The most distinctive residue of this site is a histidine, because it sits at the seam between an edge strand lined with greasy side chains and a loop rich in acid. The target is a dinitrogenase iron-molybdenum cofactor biosynthesis domain-containing protein from Archaea, and the binder is a minibinder of 88 residues. Structures and outcomes here are all computed rather than measured, so experiments may disagree.

Target sequence: MTGDKGRVAISATGASIEGEMDHHFGRCRCFAIAEGEHMLTIENTARDASEGAGVKAAQLMIDNRVDVVITGSLGPKASQVLEEAGIRSFVGISGKVADVLERYRKGRLEASSGDSRDRDVQRKDRDDSLRTH

Starting binder sequence: QRLEIEFLGDIGRLRFRTKKGNTIVYEVPLGVVSKEDQERFYRRMEALARKAEANPDEDAEELIREIEELFEEISEFIRELRRERRRQ

The two are predicted to dock like this:
Amino acid sequence: MTGDKGRVAISATGASIEGEMDHHFGRCRCFAIAEGEHMLTIENTARDASEGAGVKAAQLMIDNRVDVVITGSLGPKASQVLEEAGIRSFVGISGKVADVLERYRKGRLEASSGDSRDRDVQRKDRDDSLRTH
Amino acid sequence: QRLEIEFLGDIGRLRFRTKKGNTIVYEVPLGVVSKEDQERFYRRMEALARKAEANPDEDAEELIREIEELFEEISEFIRELRRERRRQ
């Protein structure tokens, strides 16, 4: 398995690789999907779901043949769907999309088993109504 | 359905808006290849745009497949170009 054949999806705020990650897997605006030297950015159609946005976003990853997901926050049901599909996930990650992708490809991305919720609880602008993913 | 082609500094971009209103944006660092190769790849993107315009009611799946095949080809071309430069 070569490292440049996989599809790596990063939850993102917009189409530009120069942009920022979006924190919430199920409610992010877009997914930036990198493969080799090119990228495609798709809108997150699960974002508007009344329920189960995380699970629907995980299905979107399956439908787009994603091998790796990199995001800030990932709910347990979405995590289970990704795992059952053989999709690796890196959680607790933040920063610019381009920087995160480079760190992943160089093997320098630190997957956090830790709970990013502690940091989010202390932020003023956190969307309290959407934290249940 | 529409394809819009842009060259933004060093990035070649193709924006595809489906009939359902969804947008897919494809990007590749096209500035690293020669101007001659840039022109060849742009002509192929333009051919896809003309095909989409000629068939506005056609299902997007085949067009998406063709776009992905093109971008995979460009990606591999760039990858080989960068490998060759490291050897020299």

The histidine is the target's H38. Beyond it run M39, L40, T41 and I42, and before it come the acidic E35 and E37. A second loop, A15 to E18, lies close by. The starting binder lays its third strand along the target strand: binder V25 and E27 pair backbone to backbone with target T41 and M39, while I24 and Y26 pack on L40. Its second helix covers the histidine side, with F71 on H38, S75 hydrogen-bonded to the backbone of E37, and R82 in a salt bridge with E37. The starting design is the first current lead.

We begin with T23->V + E72->R. This mutant is predicted to be affinity-enhancing, and it becomes the current lead. Binder position 23, on strand 3, only brushes target T41, I42 and E43, before and after. On helix 2, E72 sits near the target's E35, acid against acid; R72 instead lies near target R7, base against base. Removing the repulsion from E35 may help, but the two substitutions arrive together and cannot be separated.

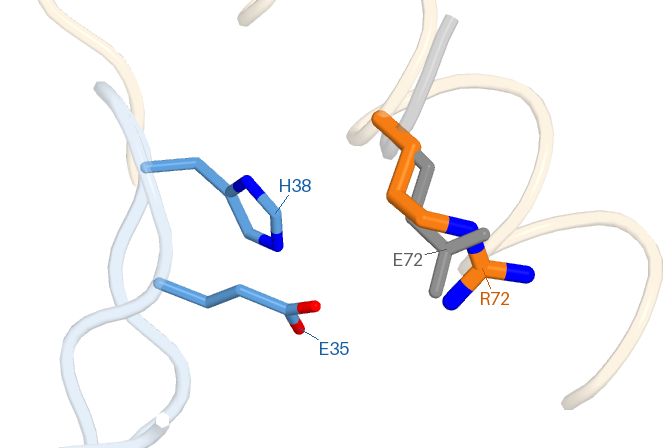
Close-up of E72->R near target residues E35 and H38, with the old side chain gray, the new one orange and the target's residues blue. Only one of the repeated predictions is pictured each time, with dashes for its possible hydrogen bonds; the description keeps to bonds found in a majority of the models.

Next comes I24->L + F71->Y. Versus the current lead, this mutant is predicted to bind far worse, so the lead stays. In the lead, binder I24 on strand 3 packs on target L40, and F71 on helix 2 packs on target H38. The model finds no dependable docking for the mutant, so its new contacts cannot be read. Tyrosine adds a polar hydroxyl to a ring resting on H38, which may be unwelcome, but the pair leaves the blame open.

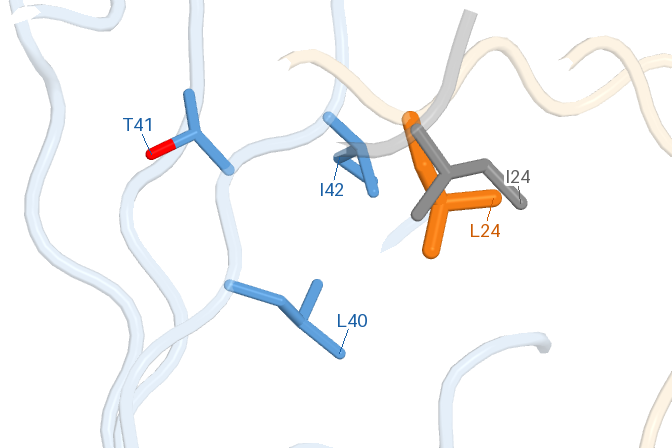
Close-up of I24->L near target residues L40, T41 and I42.

Now take R13->G + V25->L + E27->K. The interface with the target is likely much worse than that of the current lead, which is kept. Binder R13, on strand 2, loses its side-chain hydrogen bond to the backbone of target A15, since glycine has no side chain to offer. L25 keeps its backbone pairing with T41 but no longer packs on A15. K27 keeps its pairing with M39 and swaps a hydrogen bond to the backbone of I17 for one to that of A15. Elsewhere I24 gains packing on I42 and R72 a salt bridge with E35. The lost contacts near A15 probably outweigh these gains.

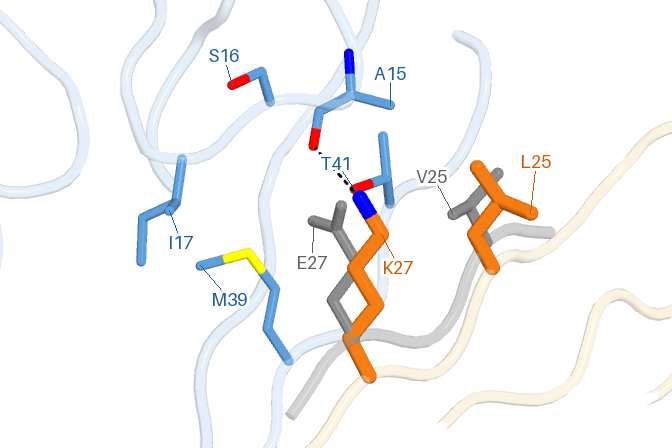
Close-up of E27->K and V25->L near target residues A15, S16, I17, M39 and T41.

Consider R72->D + S75->Y, both on helix 2. This variant of the binder is predicted to lose a great deal of affinity, and the lead is unchanged. Binder S75 is small, hydrogen-bonds to the backbone of target E37 and packs on E37 and H38; R72 lies near target R7. With the mutant, no reliable docked arrangement emerges. The bulk of tyrosine may be too much where serine fits closely, though the charge reversal at 72 is an equal suspect.

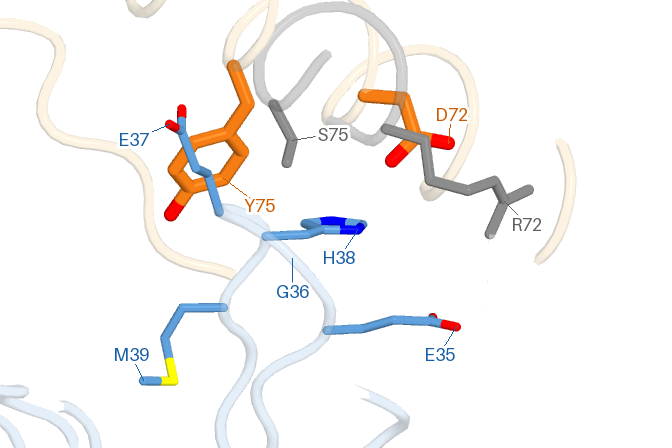
Close-up of S75->Y and R72->D near target residues E35, G36, E37, H38 and M39.

The following mutant is R13->Y + R79->Y. If we introduce it, what we should expect is much looser binding, so the lead holds. Binder R13 bonds to the backbone of target A15, and R79, on helix 2, forms a salt bridge with target D4. Neither tyrosine can be placed with confidence. Tyrosine carries no positive charge, so the salt bridge to D4 cannot be kept, which plausibly contributes.

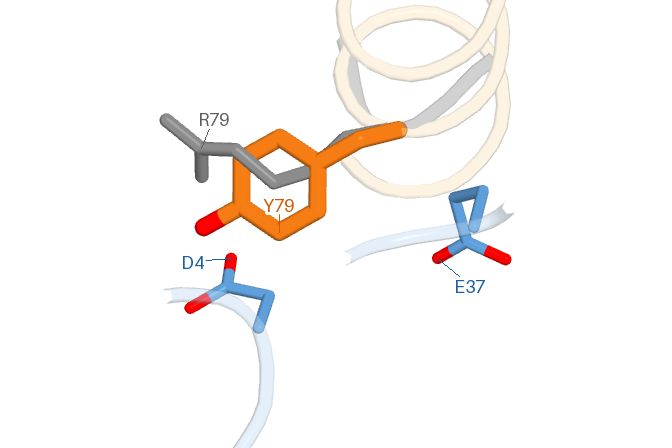
Close-up of R79->Y, laid onto the earlier design's pose, near target residues D4 and E37.

Then comes L14->F + E58->G + S75->R. Following these substitutions, binding to the target is predicted to be greatly reduced, and they are dropped. Binder positions 14, on strand 2, and 58, in a loop, have no steady contact with the target in either version. R75 packs on target I17 instead of E37 and H38, and the whole binder shifts. It gains a salt bridge from R15 to E43, a hydrogen bond from N22 to N64 and a backbone pairing of V23 with E43, but loses E27's bonds to I17 and M39 and V28's packing on H38. Arginine's size is a likely reason for the shift, though not a proven one.

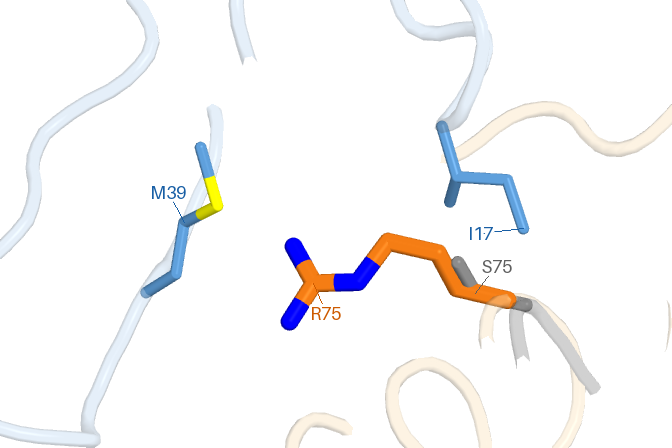
Close-up of S75->R, with the old binder laid onto the new pose, near target residues I17 and M39.

Now I11->E + R13->F + E27->D. The mutant is predicted to be strongly affinity-reducing, and the current lead remains. Binder I11, on strand 2, lightly touches target I17; R13 bonds to the backbone of A15; E27 bonds to the backbone of I17 and pairs with M39. None of the replacements has a trustworthy position. A charged glutamate facing greasy I17 is probably unfavorable, but three substitutions at once hide the share of each.

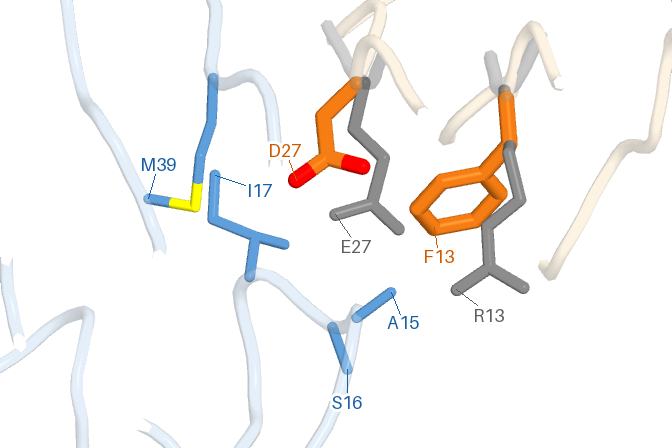
Close-up of E27->D and R13->F, laid onto the earlier design's pose, near target residues A15, S16, I17 and M39.

Turn to L3->I + P29->R. Versus the current lead, this mutant is predicted to bind better, and it takes over as the lead. Binder position 3, on strand 1, has no steady contact with the target before or after. At the end of strand 3, P29 just grazes target E37, whereas R29 forms a salt bridge with target E18. I11 now packs on E18, I24 on I42 and E27 on S16, while S75 gives up its packing on H38. The pairing of opposite charges at E18 is the likeliest reason, although L3->I is not tested apart from it.

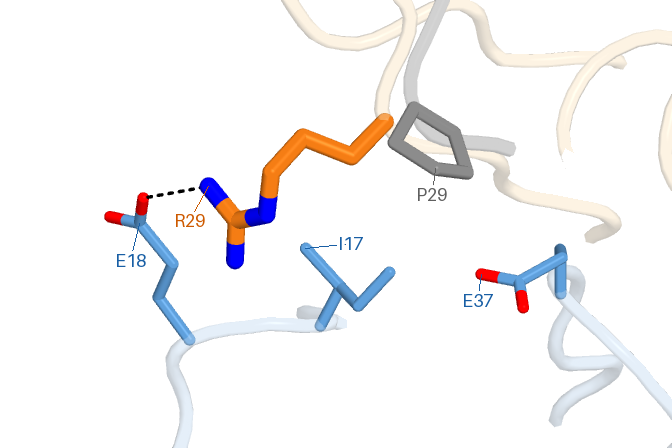
Close-up of P29->R near target residues I17, E18 and E37.

On helix 2 we try L63->M + E69->R + R79->Q. The interface with the target is likely much worse than that of the current lead, which stays. Binder L63 and E69 have no steady target contact, and R79 now packs on target E37. The mutant has no docking we can rely on. Glutamine lacks the positive charge that suits acidic E37, which may matter, but the contacts alone do not explain so large a drop.

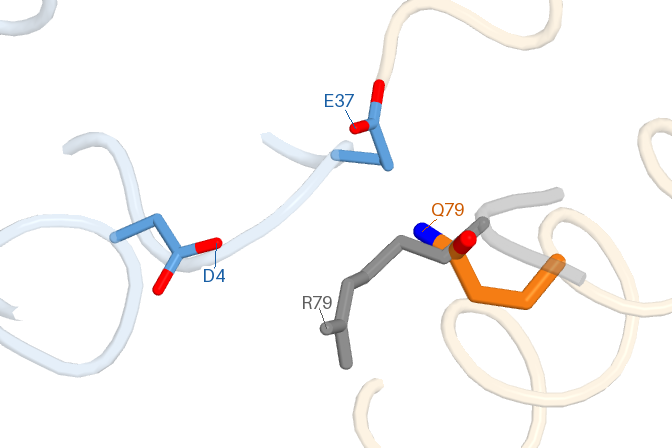
Close-up of R79->Q, laid onto the earlier design's pose, near target residues D4 and E37.

Two more helix 2 positions change in E68->Q + S75->F. This variant is predicted to lose much of its affinity, and it is set aside. Binder E68 holds a salt bridge with target R7. S75 hydrogen-bonds to the backbone of E37 and H38, and to H38 itself. Again the model settles on no clear arrangement. Phenylalanine's side chain cannot hydrogen-bond as serine's does, a probable cost, though losing the charge at 68 may add to it.

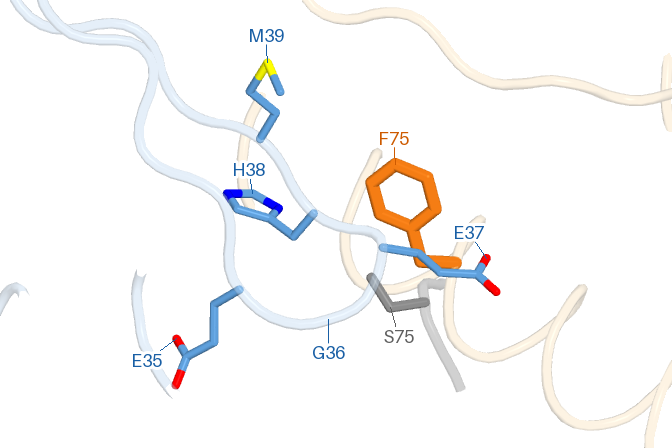
Close-up of S75->F near target residues E35, G36, E37, H38 and M39.

Next is N22->Q + I24->L + Y42->R. If we introduce it, what we should expect is tighter binding, and it becomes the current lead. Binder positions 22, on strand 3, and 42, on helix 1, have no steady target contact in either version. L24 keeps its packing on target L40 but gives up I42. Around target R7, E68's salt bridge disappears, as does the like charge of R72. These contacts do not account for the gain, so we leave its cause open.

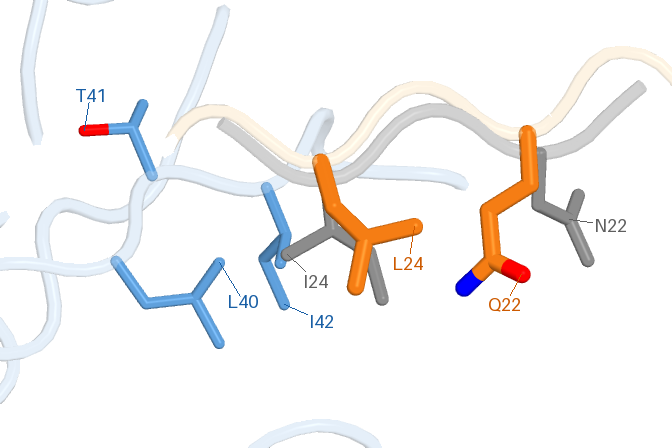
Close-up of I24->L and N22->Q near target residues L40, T41 and I42.

From there we try L24->V + M45->F + S75->R. Following these substitutions, binding to the target is predicted to be greatly reduced, so the lead is kept. Binder L24 packs on target L40, M45 on helix 1 has no steady contact, and S75 holds its hydrogen bonds to E37 and H38. The mutant's pose is too uncertain to read. A long, charged arginine in serine's place is the likely problem, but valine's smaller side chain at 24 could also cost something.

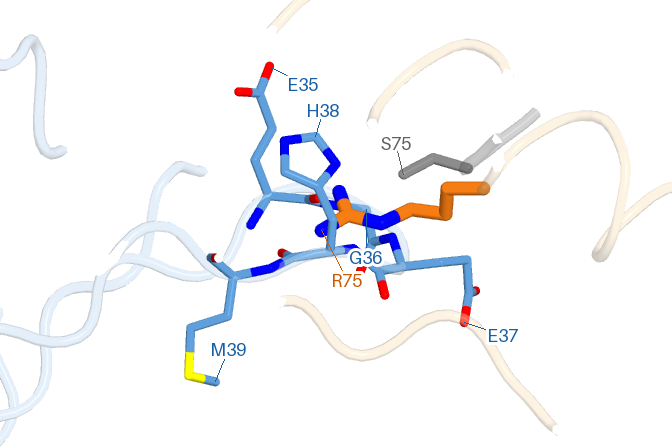
Close-up of S75->R, laid onto the earlier design's pose, near target residues E35, G36, E37, H38 and M39.

Strand 3 changes twice in L24->D + V28->L. The mutant is predicted to be affinity-reducing, and the lead does not move. D24 still packs on target L40, and L28 still packs on target H38. R29 gains packing on I17, while S75 loses its hydrogen bonds to H38 but keeps the one to E37's backbone. A charged aspartate against greasy L40 is a poor match and a plausible reason.

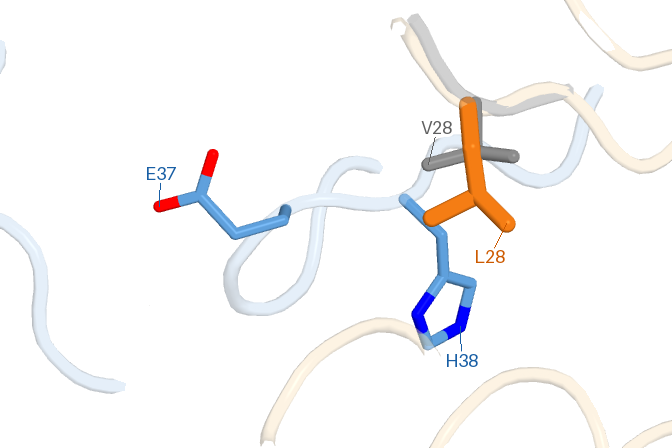
Close-up of V28->L near target residues E37 and H38.

Now L24->I + E27->S + R79->Y. Versus the current lead, this mutant is predicted to bind worse, and it is not kept. I24 packs on target L40 and regains I42. S27 keeps its backbone pairing with M39 and its packing on I17, but loses S16 and the side-chain hydrogen bond to the backbone of I17. Position 79 only skims E37 either way, and E68 recovers its salt bridge with R7. Serine's shorter side chain probably explains the contacts lost at 27, and perhaps part of the outcome.

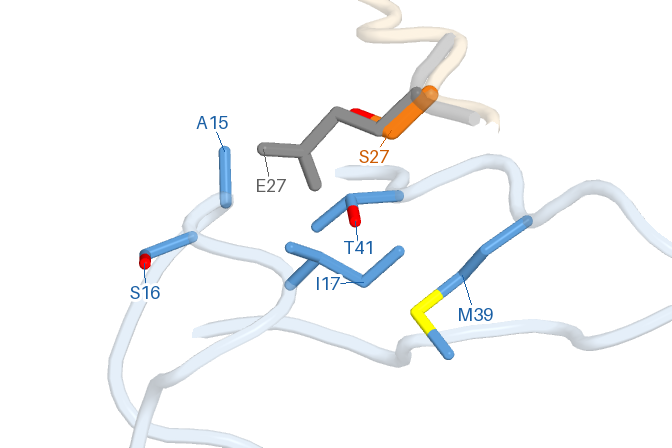
Close-up of E27->S near target residues A15, S16, I17, M39 and T41.

The histidine itself is tested by V28->L + F71->H + S75->Y. The interface with the target is likely much worse than that of the current lead, which stands. Binder V28 and F71 both pack on target H38, F71's backbone also hydrogen-bonds to it, and S75 bonds to it and to E37. No confident placement survives. Histidine is more polar than phenylalanine, and tyrosine far larger than serine; either could hurt, and we cannot tell which does.

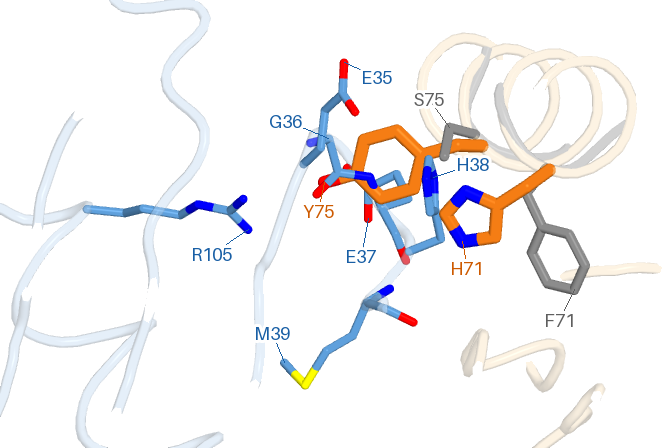
Close-up of S75->Y and F71->H, laid onto the earlier design's pose, near target residues E35, G36, E37, H38, M39 and R105.

Finally, D10->H + Y26->W. This variant of the binder is predicted to keep its affinity, with no real difference from the current lead, so it is not carried forward. Binder D10, in a loop, has no steady target contact before or after. W26 packs on target L40 just as Y26 does, one large aromatic ring replacing another, which probably explains the steadiness. L24 gains packing on I42, R29 on I17, and R72 a salt bridge with E35, yet the prediction does not improve.

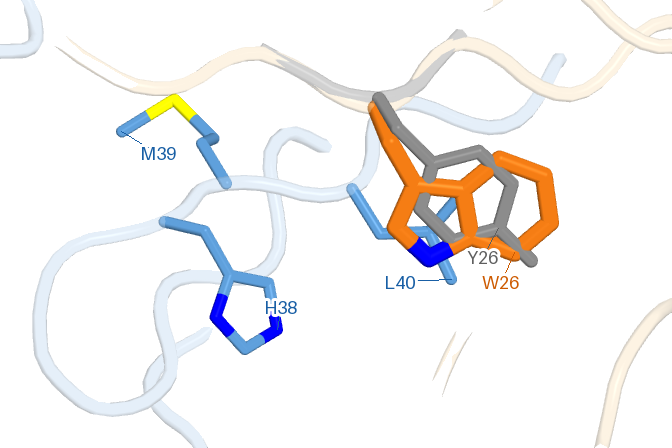
Close-up of Y26->W near target residues H38, M39 and L40.

The overall best is therefore the mutant that brought in N22->Q + I24->L + Y42->R, on top of T23->V + E72->R and L3->I + P29->R. It is predicted to bind far better than the starting design.

Final binder sequence: QRIEIEFLGDIGRLRFRTKKGQVLVYEVRLGVVSKEDQERFRRRMEALARKAEANPDEDAEELIREIEELFREISEFIRELRRERRRQ

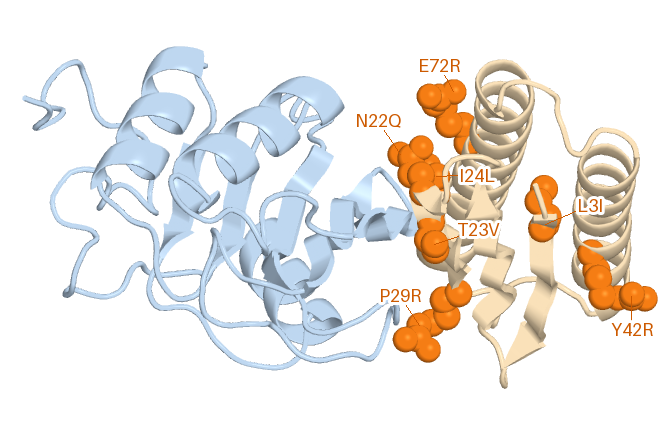
The whole final complex, with the target pale blue, the binder pale orange and the side chains that differ from the start shown as orange spheres.

What does this target want from a binder? The predictions favor a strand paired with target M39 and T41, with a greasy side chain at binder position 24 and a large aromatic at 26, both on L40. Leucine and isoleucine each serve at 24 in a lead; aspartate and valine appear only in losing mutants. Position 27 favors glutamate, which reaches the backbone of I17: lysine, aspartate and serine all lose, though always in company. Around H38, the predictions favor V28, F71 and above all a small, hydrogen-bonding serine at 75, where tyrosine, arginine and phenylalanine all fall in much weaker mutants. Near the acidic residues, positive charge looks useful: R29 meets E18, R82 meets E37, and arginine at 72 avoids the clash of charge with E35. Keeping R13 and R79 also seems prudent, since every mutant that changes either one loses, but none isolates its effect. What to avoid, then, is bulk at 75, charge against L40, and acid facing acid.